# Side-chain swaps in a minibinder against a CMD domain protein

The target is a CMD domain protein from Alphaproteobacteria, possibly one domain of a longer chain: MDIVDTTTLKAAGIDDYLSVNSFLQKRENIFNLTQKAQEAVLCPKEYGAYNHELRHAIAARICLLNDDQIAADHYSFNAGIYRDLMDPGNTGHDFDLGHVLNFIDKVATRPRDVTEEDIKTLQKAGVKDPDIVRLAELNSFMAYQIRLIAGLRLLKGFES

The starting design was a minibinder of 64 residues: MKELLKKLIDDFDERMEDYIKIIKYLESKIDYDSDEVFEVLEKNPKYGIELLKDMLEKIEKKEQ

Co-folded model of the target and the binder:
């Protein structure tokens, strides 16, 4: 896979060969590994409680919580019937996802405030333990990718 | 721009530590077997942070 086709570089606006200099090309494994992680968290074969479309909606929501409209739009494209959940003001009531989205939003914006009580709340609501981990993994990946994209946008601005 | 990149790197480093703590806490409490995703998540922050630090170093060298 050409690194210009990765979500990370596309969202950073580094989407042609003139934009990919030797600095980035020498580090192509970073973009390829990030894309593999993206596929693992958004399109797993065993999705548990959160199918691929819901995962994309949640990813877009996390992007908007981090003020990244470009990345949010990218992920919303595959959100299917869940697209409206990308809006952080949407409580997820219509899908019985209020407890899930509360956890997603807290981890995305206040990870230091996450406690055992947050985990217990999900468990009491009937979320299975593997599905709790899946939410934390999705949040953690998105936090990583969003910050990498932001750094890459600064790189593009510096070299223009 | 150099100051913005420096702040972003610090935030990146601090936030990824917070997220790794959450995942490790869950691993300690939950019988979890998702090795492929977790392996990638543990390693990717280091590589991304190193790329941005290398970029900062290149910018500082150019200013000499």
């Amino acid at each position: 896979m050409d690194i210009v086709d990765t979500t990370t570089l596309k969202a950073a606006g580094i989407d042609d060969y003139l934009s990919v200099n030797s600095f980035l090309q020498k580090r192509e494994n970073i973009f390829n590994l990030t894309q593999k992680a993206q596929e693992a968290v958004l399109c797993p074969k065993e999705y548990g409680a959160y199918n691929h479309e819901l995962r994309h909606a949640i990813a877009a929501r996390i992007c908007l919580l981090n003020d990244d409209q470009i990345a949010a739009d990218h992920y919303s494209f595959n959100a299917g019937i869940y697209r409206d959940l990308m809006d952080p003001g949407n409580t997820g009531h219509d899908f019985d996802l209020g407890h899930v989205l509360n956890f997603i939003d807290k981890v995305a914006t206040r990870p230091r405030d996450v406690t055992e009580e947050d985990i217990k709340t999900l468990q009491k609501a009937g979320v299975k333990d593997p599905d709790i981990v899946r939410l934390a993994e999705l949040n953690s990946f998105m936090a990583y990718q969003i910050r990498l994209i932001a750094g890459l946008r600064l790189l593009k601005g510096f070299e223009s | 721009m150099k100051e913005l990149l420096k702040k972003l790197i610090d935030d990146f480093d601090e936030r990824m530590e917070d997220y790794i703590k959450i995942i490790k806490y869950l691993e300690s409490k939950i019988d979890y077997d998702s090795d492929e995703v977790f392996e990638v998540l543990e390693k990717n922050p280091k590589y991304g942070i190193e790329l941005l630090k290398d970029m900062l170093e290149k910018i500082e060298k150019k200013e000499q």

The binder laid three helices against a largely helical site. Its first helix ran from target L154 and F158, past R147 and Y144, to P111 and V133. The second lay near target A37, S140 and F141, and the third covered target F23, R27 and I30. Nothing here was measured: the structures, and every effect on binding, came from a prediction model's assessment of the interface.

## Y47→D

Binder Y47, in the third helix, rested against target I30 and L33. With aspartate in its place, the modelled interface improved, and this mutant became the best design so far.

D47 kept the contact with I30 but no longer reached L33, while binder S34 gained a hydrogen bond to target E137. Removing the ring may have let the binder settle differently, though the local contacts alone do not explain the gain.

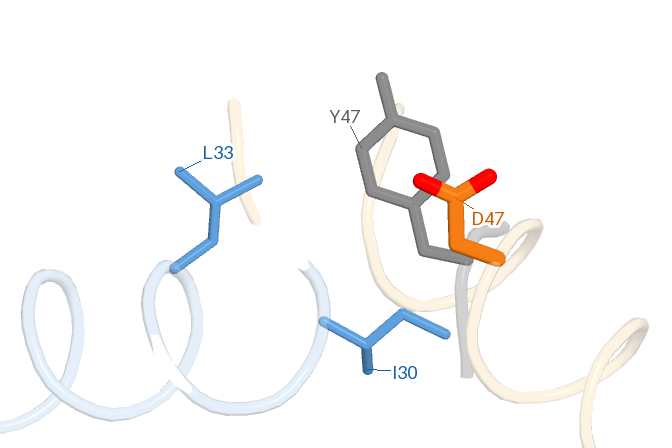
Binder Y47→D beside target I30 and L33, with the old side chain gray, the new one orange and target residues blue. Each close-up shows one of several predicted models, with close polar atoms joined by dashes; the text counts only contacts that most of the models share.

## F12→L

In the first helix, binder F12 packed against target Y144, R147 and L148. The swap to leucine was computed to be unfavorable.

L12 still touched Y144 and R147 but fell short of L148, and binder E14 picked up a contact with target R112. Leucine is hydrophobic too, so what went missing was probably the ring's reach and flat surface.

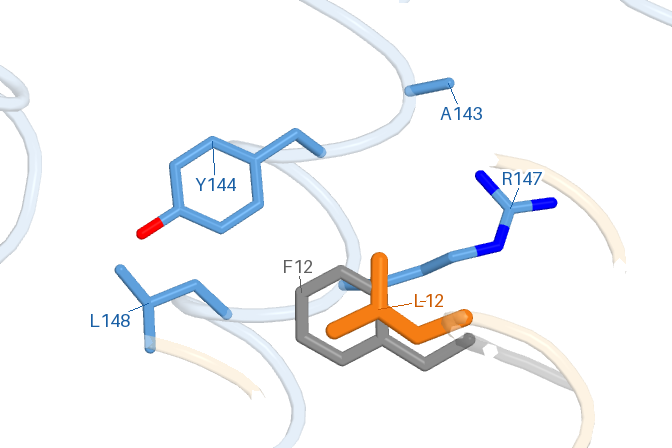
Binder F12→L with target A143, Y144, R147 and L148.

## D11→A

The neighboring binder residue, D11, formed a salt bridge with target R147. Replacing it with alanine gave a predicted loss.

A11 had no lasting contact with the target, and the positive charge of binder R15 now lay close to that of target R147 instead of R112. The aspartate likely did two jobs, pairing with R147 and offsetting the positive charge of the arginines around it.

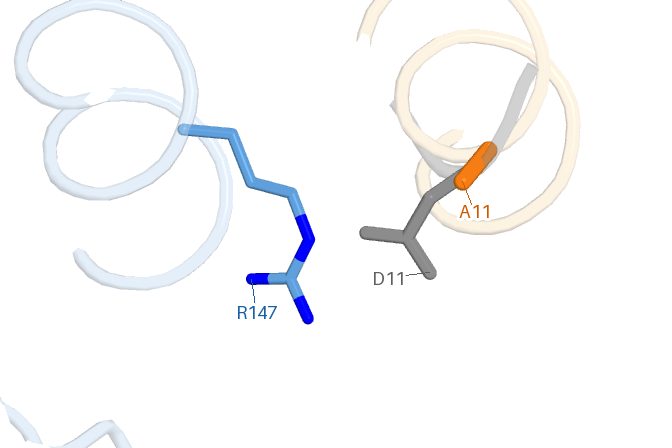
Binder D11→A with target R147.

## L51→I

Binder L51, in the third helix, sat among target F23, R27, I30 and F31. The modelled interface deteriorated when it became isoleucine.

I51 lost F23, and more distant contacts went too, including binder L4 with target L154 and binder M16 with target A143. The two side chains are isomers, which points to shape: branching next to the backbone may suit this hydrophobic patch less well.

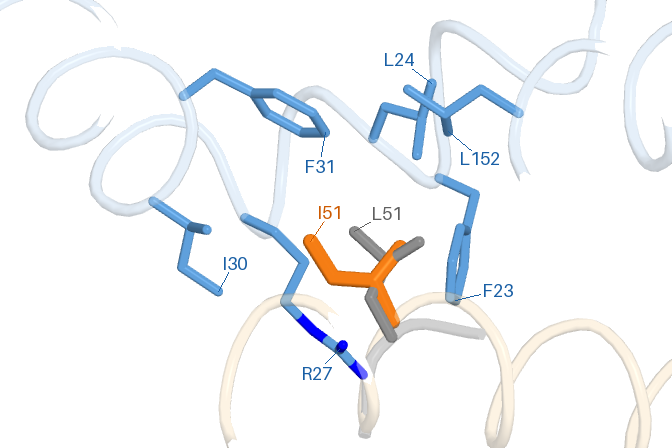
Binder L51→I among target F23, L24, R27, I30, F31 and L152.

## L41→N

In the best design so far, L41 of the binder's second helix packed against target S140. Asparagine here was expected to reduce affinity.

N41 touched target F141 instead and made no hydrogen bond to the target. A partly buried amide gives up its water, and this one apparently got little in return.

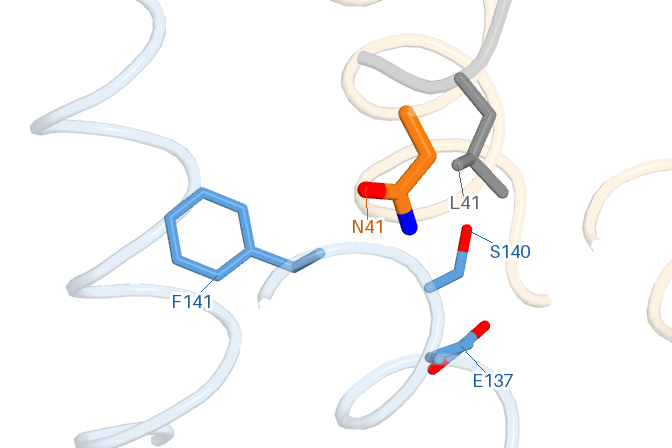
Binder L41→N near target E137, S140 and F141.

## L41→R

The same leucine, against target S140, was next swapped for arginine. The result was a predicted loss.

R41 left S140 and formed a salt bridge with target E137. Binder Y32 also gained a hydrogen bond to that glutamate, while binder S34 lost its own. As with asparagine, giving up leucine's packing seems to have been costly, and new polar contacts did not make up for it.

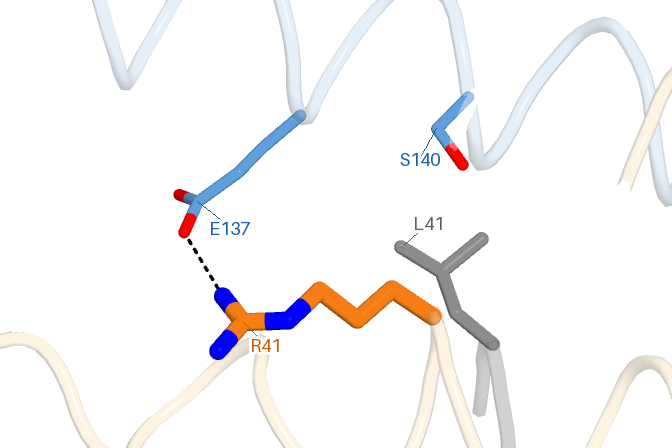
Binder L41→R with target E137 and S140.

## D47→N

Binder D47, which touched target I30, was changed to its neutral counterpart, asparagine. Predicted binding was essentially unchanged, so the aspartate stayed.

N47 made the same contact. The earlier gain at this position therefore probably owed little to negative charge and more to replacing tyrosine with a small polar residue.

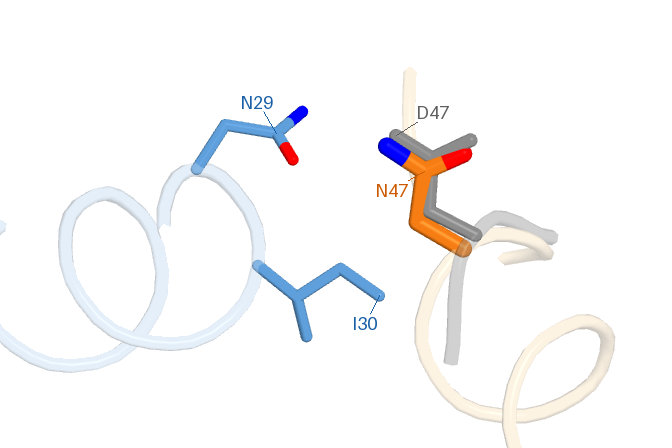
Binder D47→N beside target N29 and I30.

## L26→Q

Toward the end of the first helix, binder L26 nestled against target I119, I132 and V133. Glutamine was computed to be unfavorable there.

Q26 retained I119 and V133 but lost I132. These aliphatic side chains offer an amide no hydrogen-bonding partner, which likely explains the preference for leucine.

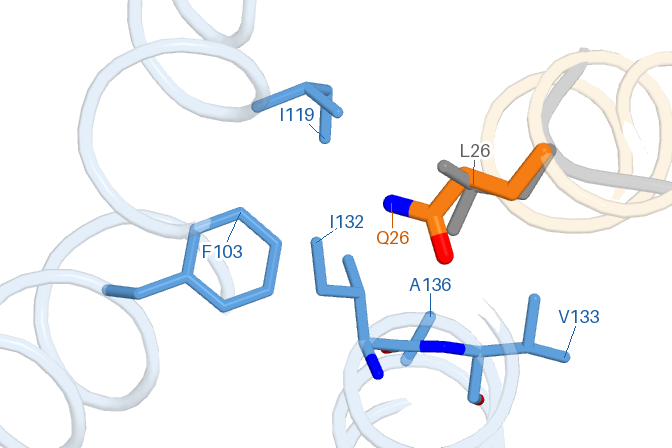
Binder L26→Q with target F103, I119, I132, V133 and A136.

## L8→D

Binder L8, early in the first helix, lay over target A150 and G151. Swapping it for aspartate produced a large predicted loss.

The mutant could not be placed reliably on the target, so it had no contacts worth interpreting. Alanine and glycine allow a neighboring helix to come very close, and a carboxylate in so tight a nonpolar spot would plausibly lose its water without finding a partner.

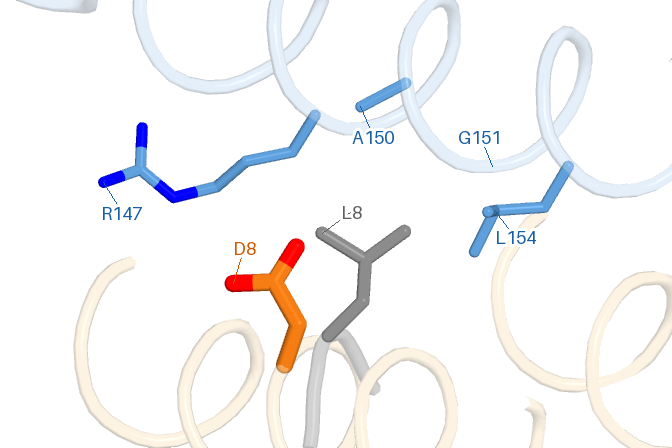
Binder L8→D, with the mutant superimposed on the earlier design's pose, near target R147, A150, G151 and L154.

## L52→S

From the third helix, binder L52 also packed against target G151. With serine there, the modelled interface deteriorated.

S52 no longer held a contact with the target. Binder M55 shifted to target G151 and L152 and let go of target F23. That suggests serine left a gap over the glycine, which the methionine covered at the expense of its own packing.

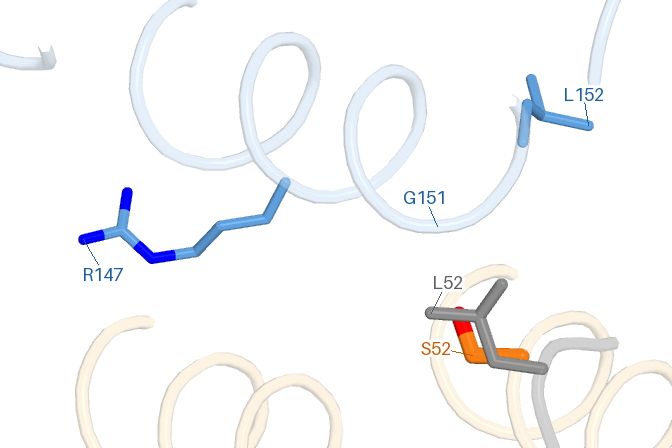
Binder L52→S near target R147, G151 and L152.

## E36→K

Binder E36, in the second helix, had no consistent contact with the target. Reversing its charge with lysine was expected to reduce affinity.

The lysine found no steady partner either, and the hydrogen bond from binder S34 to target E137 disappeared. Repulsion from the target's own K36 may have contributed, but the contacts do not establish a cause.

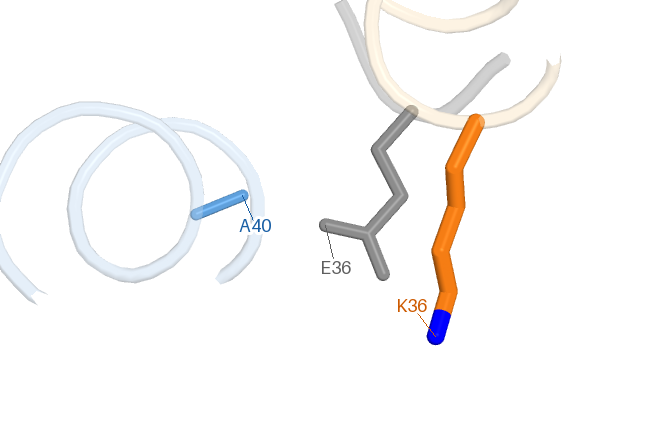
Binder E36→K near target A40.

## M16→F

Midway along the first helix, binder M16 packed against target A143 and Y144. Phenylalanine was computed to be strongly unfavorable.

Despite its bulk, F16 made no stable contact with the target, and binder S34 lost its hydrogen bond to target E137. Methionine can bend to fit a narrow space, whereas the rigid ring probably could not lie there without disturbing its surroundings.

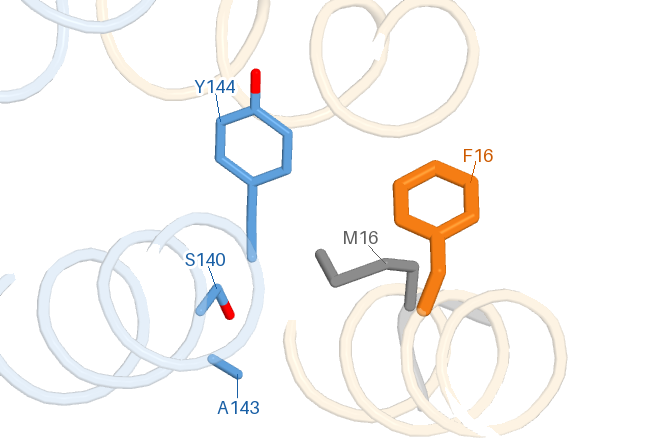
Binder M16→F with target S140, A143 and Y144.

## R15→W

Binder R15 packed against target R147 and sat near the like charge of target R112. Its replacement by tryptophan brought a predicted loss.

W15 touched target T109, P111 and R147, but the salt bridge between binder D11 and target R147 was gone. Together with the D11→A mutant, this suggests that the bridge mattered more than extra packing or relief from the nearby positive charge.

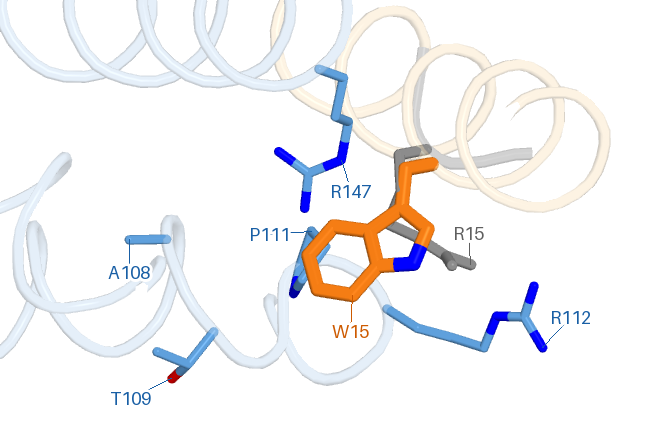
Binder R15→W with target A108, T109, P111, R112 and R147.

## L41→F

Back in the second helix, binder L41, which lay against target S140, was swapped for phenylalanine. The modelled interface deteriorated.

F41 still touched S140, so the contacts do not account for the loss. Since an amide, a charged group and a hydrophobic ring all fared worse here, the position probably depends on leucine's particular size and shape.

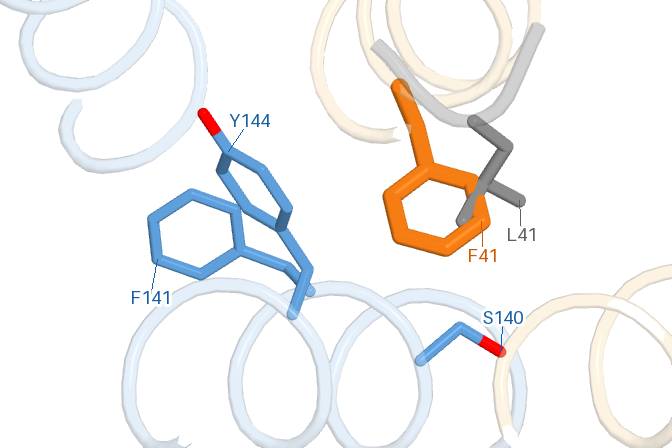
Binder L41→F with target S140, F141 and Y144.

## I22→M

Binder I22, in the first helix, rested on target P111 and V114. Methionine was computed to be about neutral and was not carried forward.

M22 kept those partners and also reached target V107 and A136, while binder Y25 and K29 made new contacts. However, binder L26 lost target I132 and V133, so the gains and losses may have canceled.

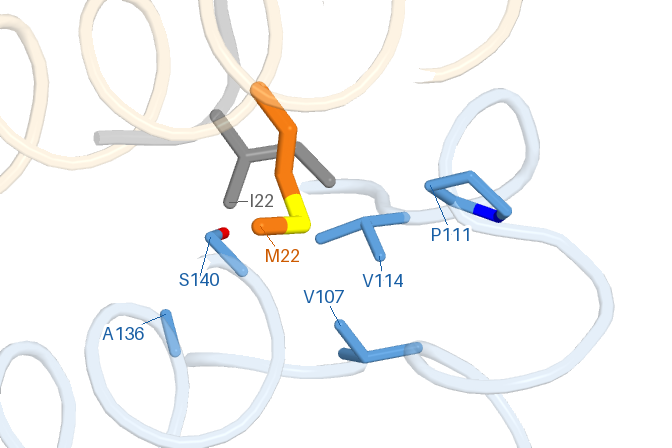
Binder I22→M with target V107, P111, V114, A136 and S140.

## I30→R

In the loop after the first helix, binder I30 touched target D129 and V133. With arginine, the modelled interface improved greatly, and the mutant became the best design so far, with D47 retained.

R30 touched V133 but formed no salt bridge itself. Instead, binder K29 paired with target D129, and binder D31 came against target P130, while binder L26 and Y32 lost target V133. The loop seems to have rearranged, and positive charge may suit a region bordered by target D129 and E137. The benefit appears to have been largely indirect.

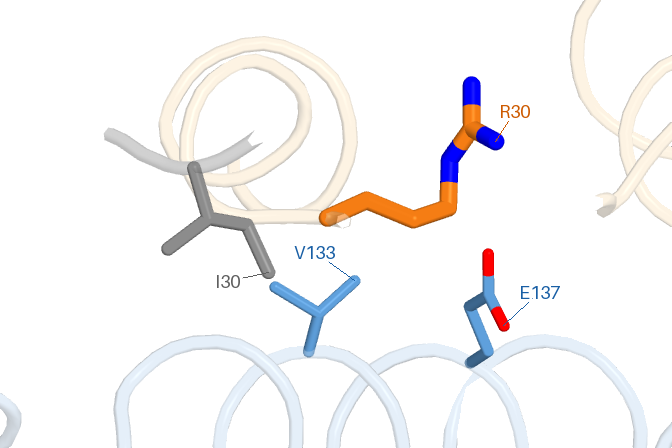
Binder I30→R, with the old binder superimposed on the new pose, near target V133 and E137.

## V40→M

In this new design, V40 of the binder's second helix packed against target L33, A37 and Y144. Lengthening it to methionine was expected to reduce affinity.

M40 reached target F141 but lost L33. Binder E39 also left L33, binder L41 left target Y144, and binder Y32 lost a hydrogen bond to the backbone of target R134. The longer side chain probably displaced neighbors that had fitted well around valine.

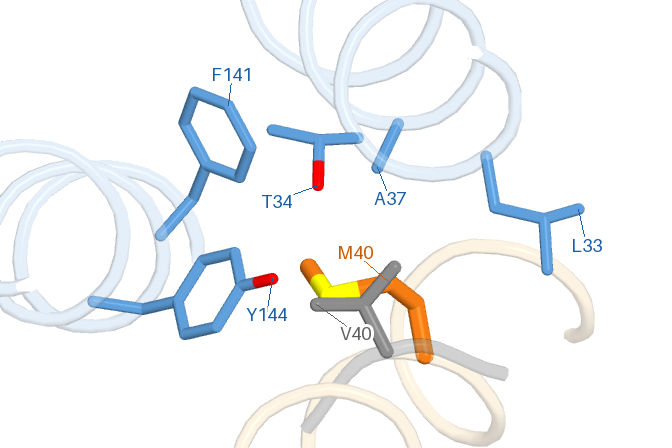
Binder V40→M with target L33, T34, A37, F141 and Y144.

## The final design

The best design overall carried Y47→D/I30→R: MKELLKKLIDDFDERMEDYIKIIKYLESKRDYDSDEVFEVLEKNPKDGIELLKDMLEKIEKKEQ

Its interface was confidently modelled and showed a large predicted gain over the start.

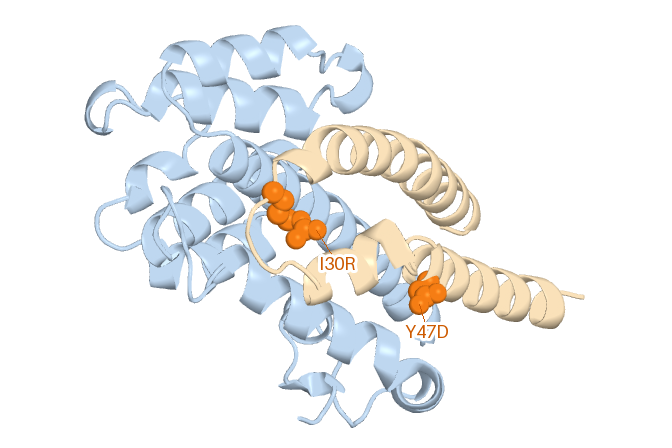
The final complex, with the target pale blue, the binder pale orange and the side chains changed by Y47→D/I30→R as orange spheres.

## What this target wants from a binder

The predictions favor a closely fitted hydrophobic core. On the binder, that means leucines at 8 and 52 over target G151, phenylalanine at 12 reaching target L148, and flexible methionine at 16 against target Y144. Leucine is also preferred at 26 near target I119 and I132, at 41 near target S140, and at 51 near target F23 and F31. Compact valine suits binder position 40, while 22 accepts isoleucine or methionine.

Around that core, the predictions favor binder D11 paired with target R147, a small polar residue at 47, and arginine at 30, with binder K29 meeting target D129. They disfavor polar or charged groups in the core, especially aspartate at 8, as well as rings at 15, 16 and 41 and lysine at 36. An added contact tended to bring no predicted benefit when it displaced one already there.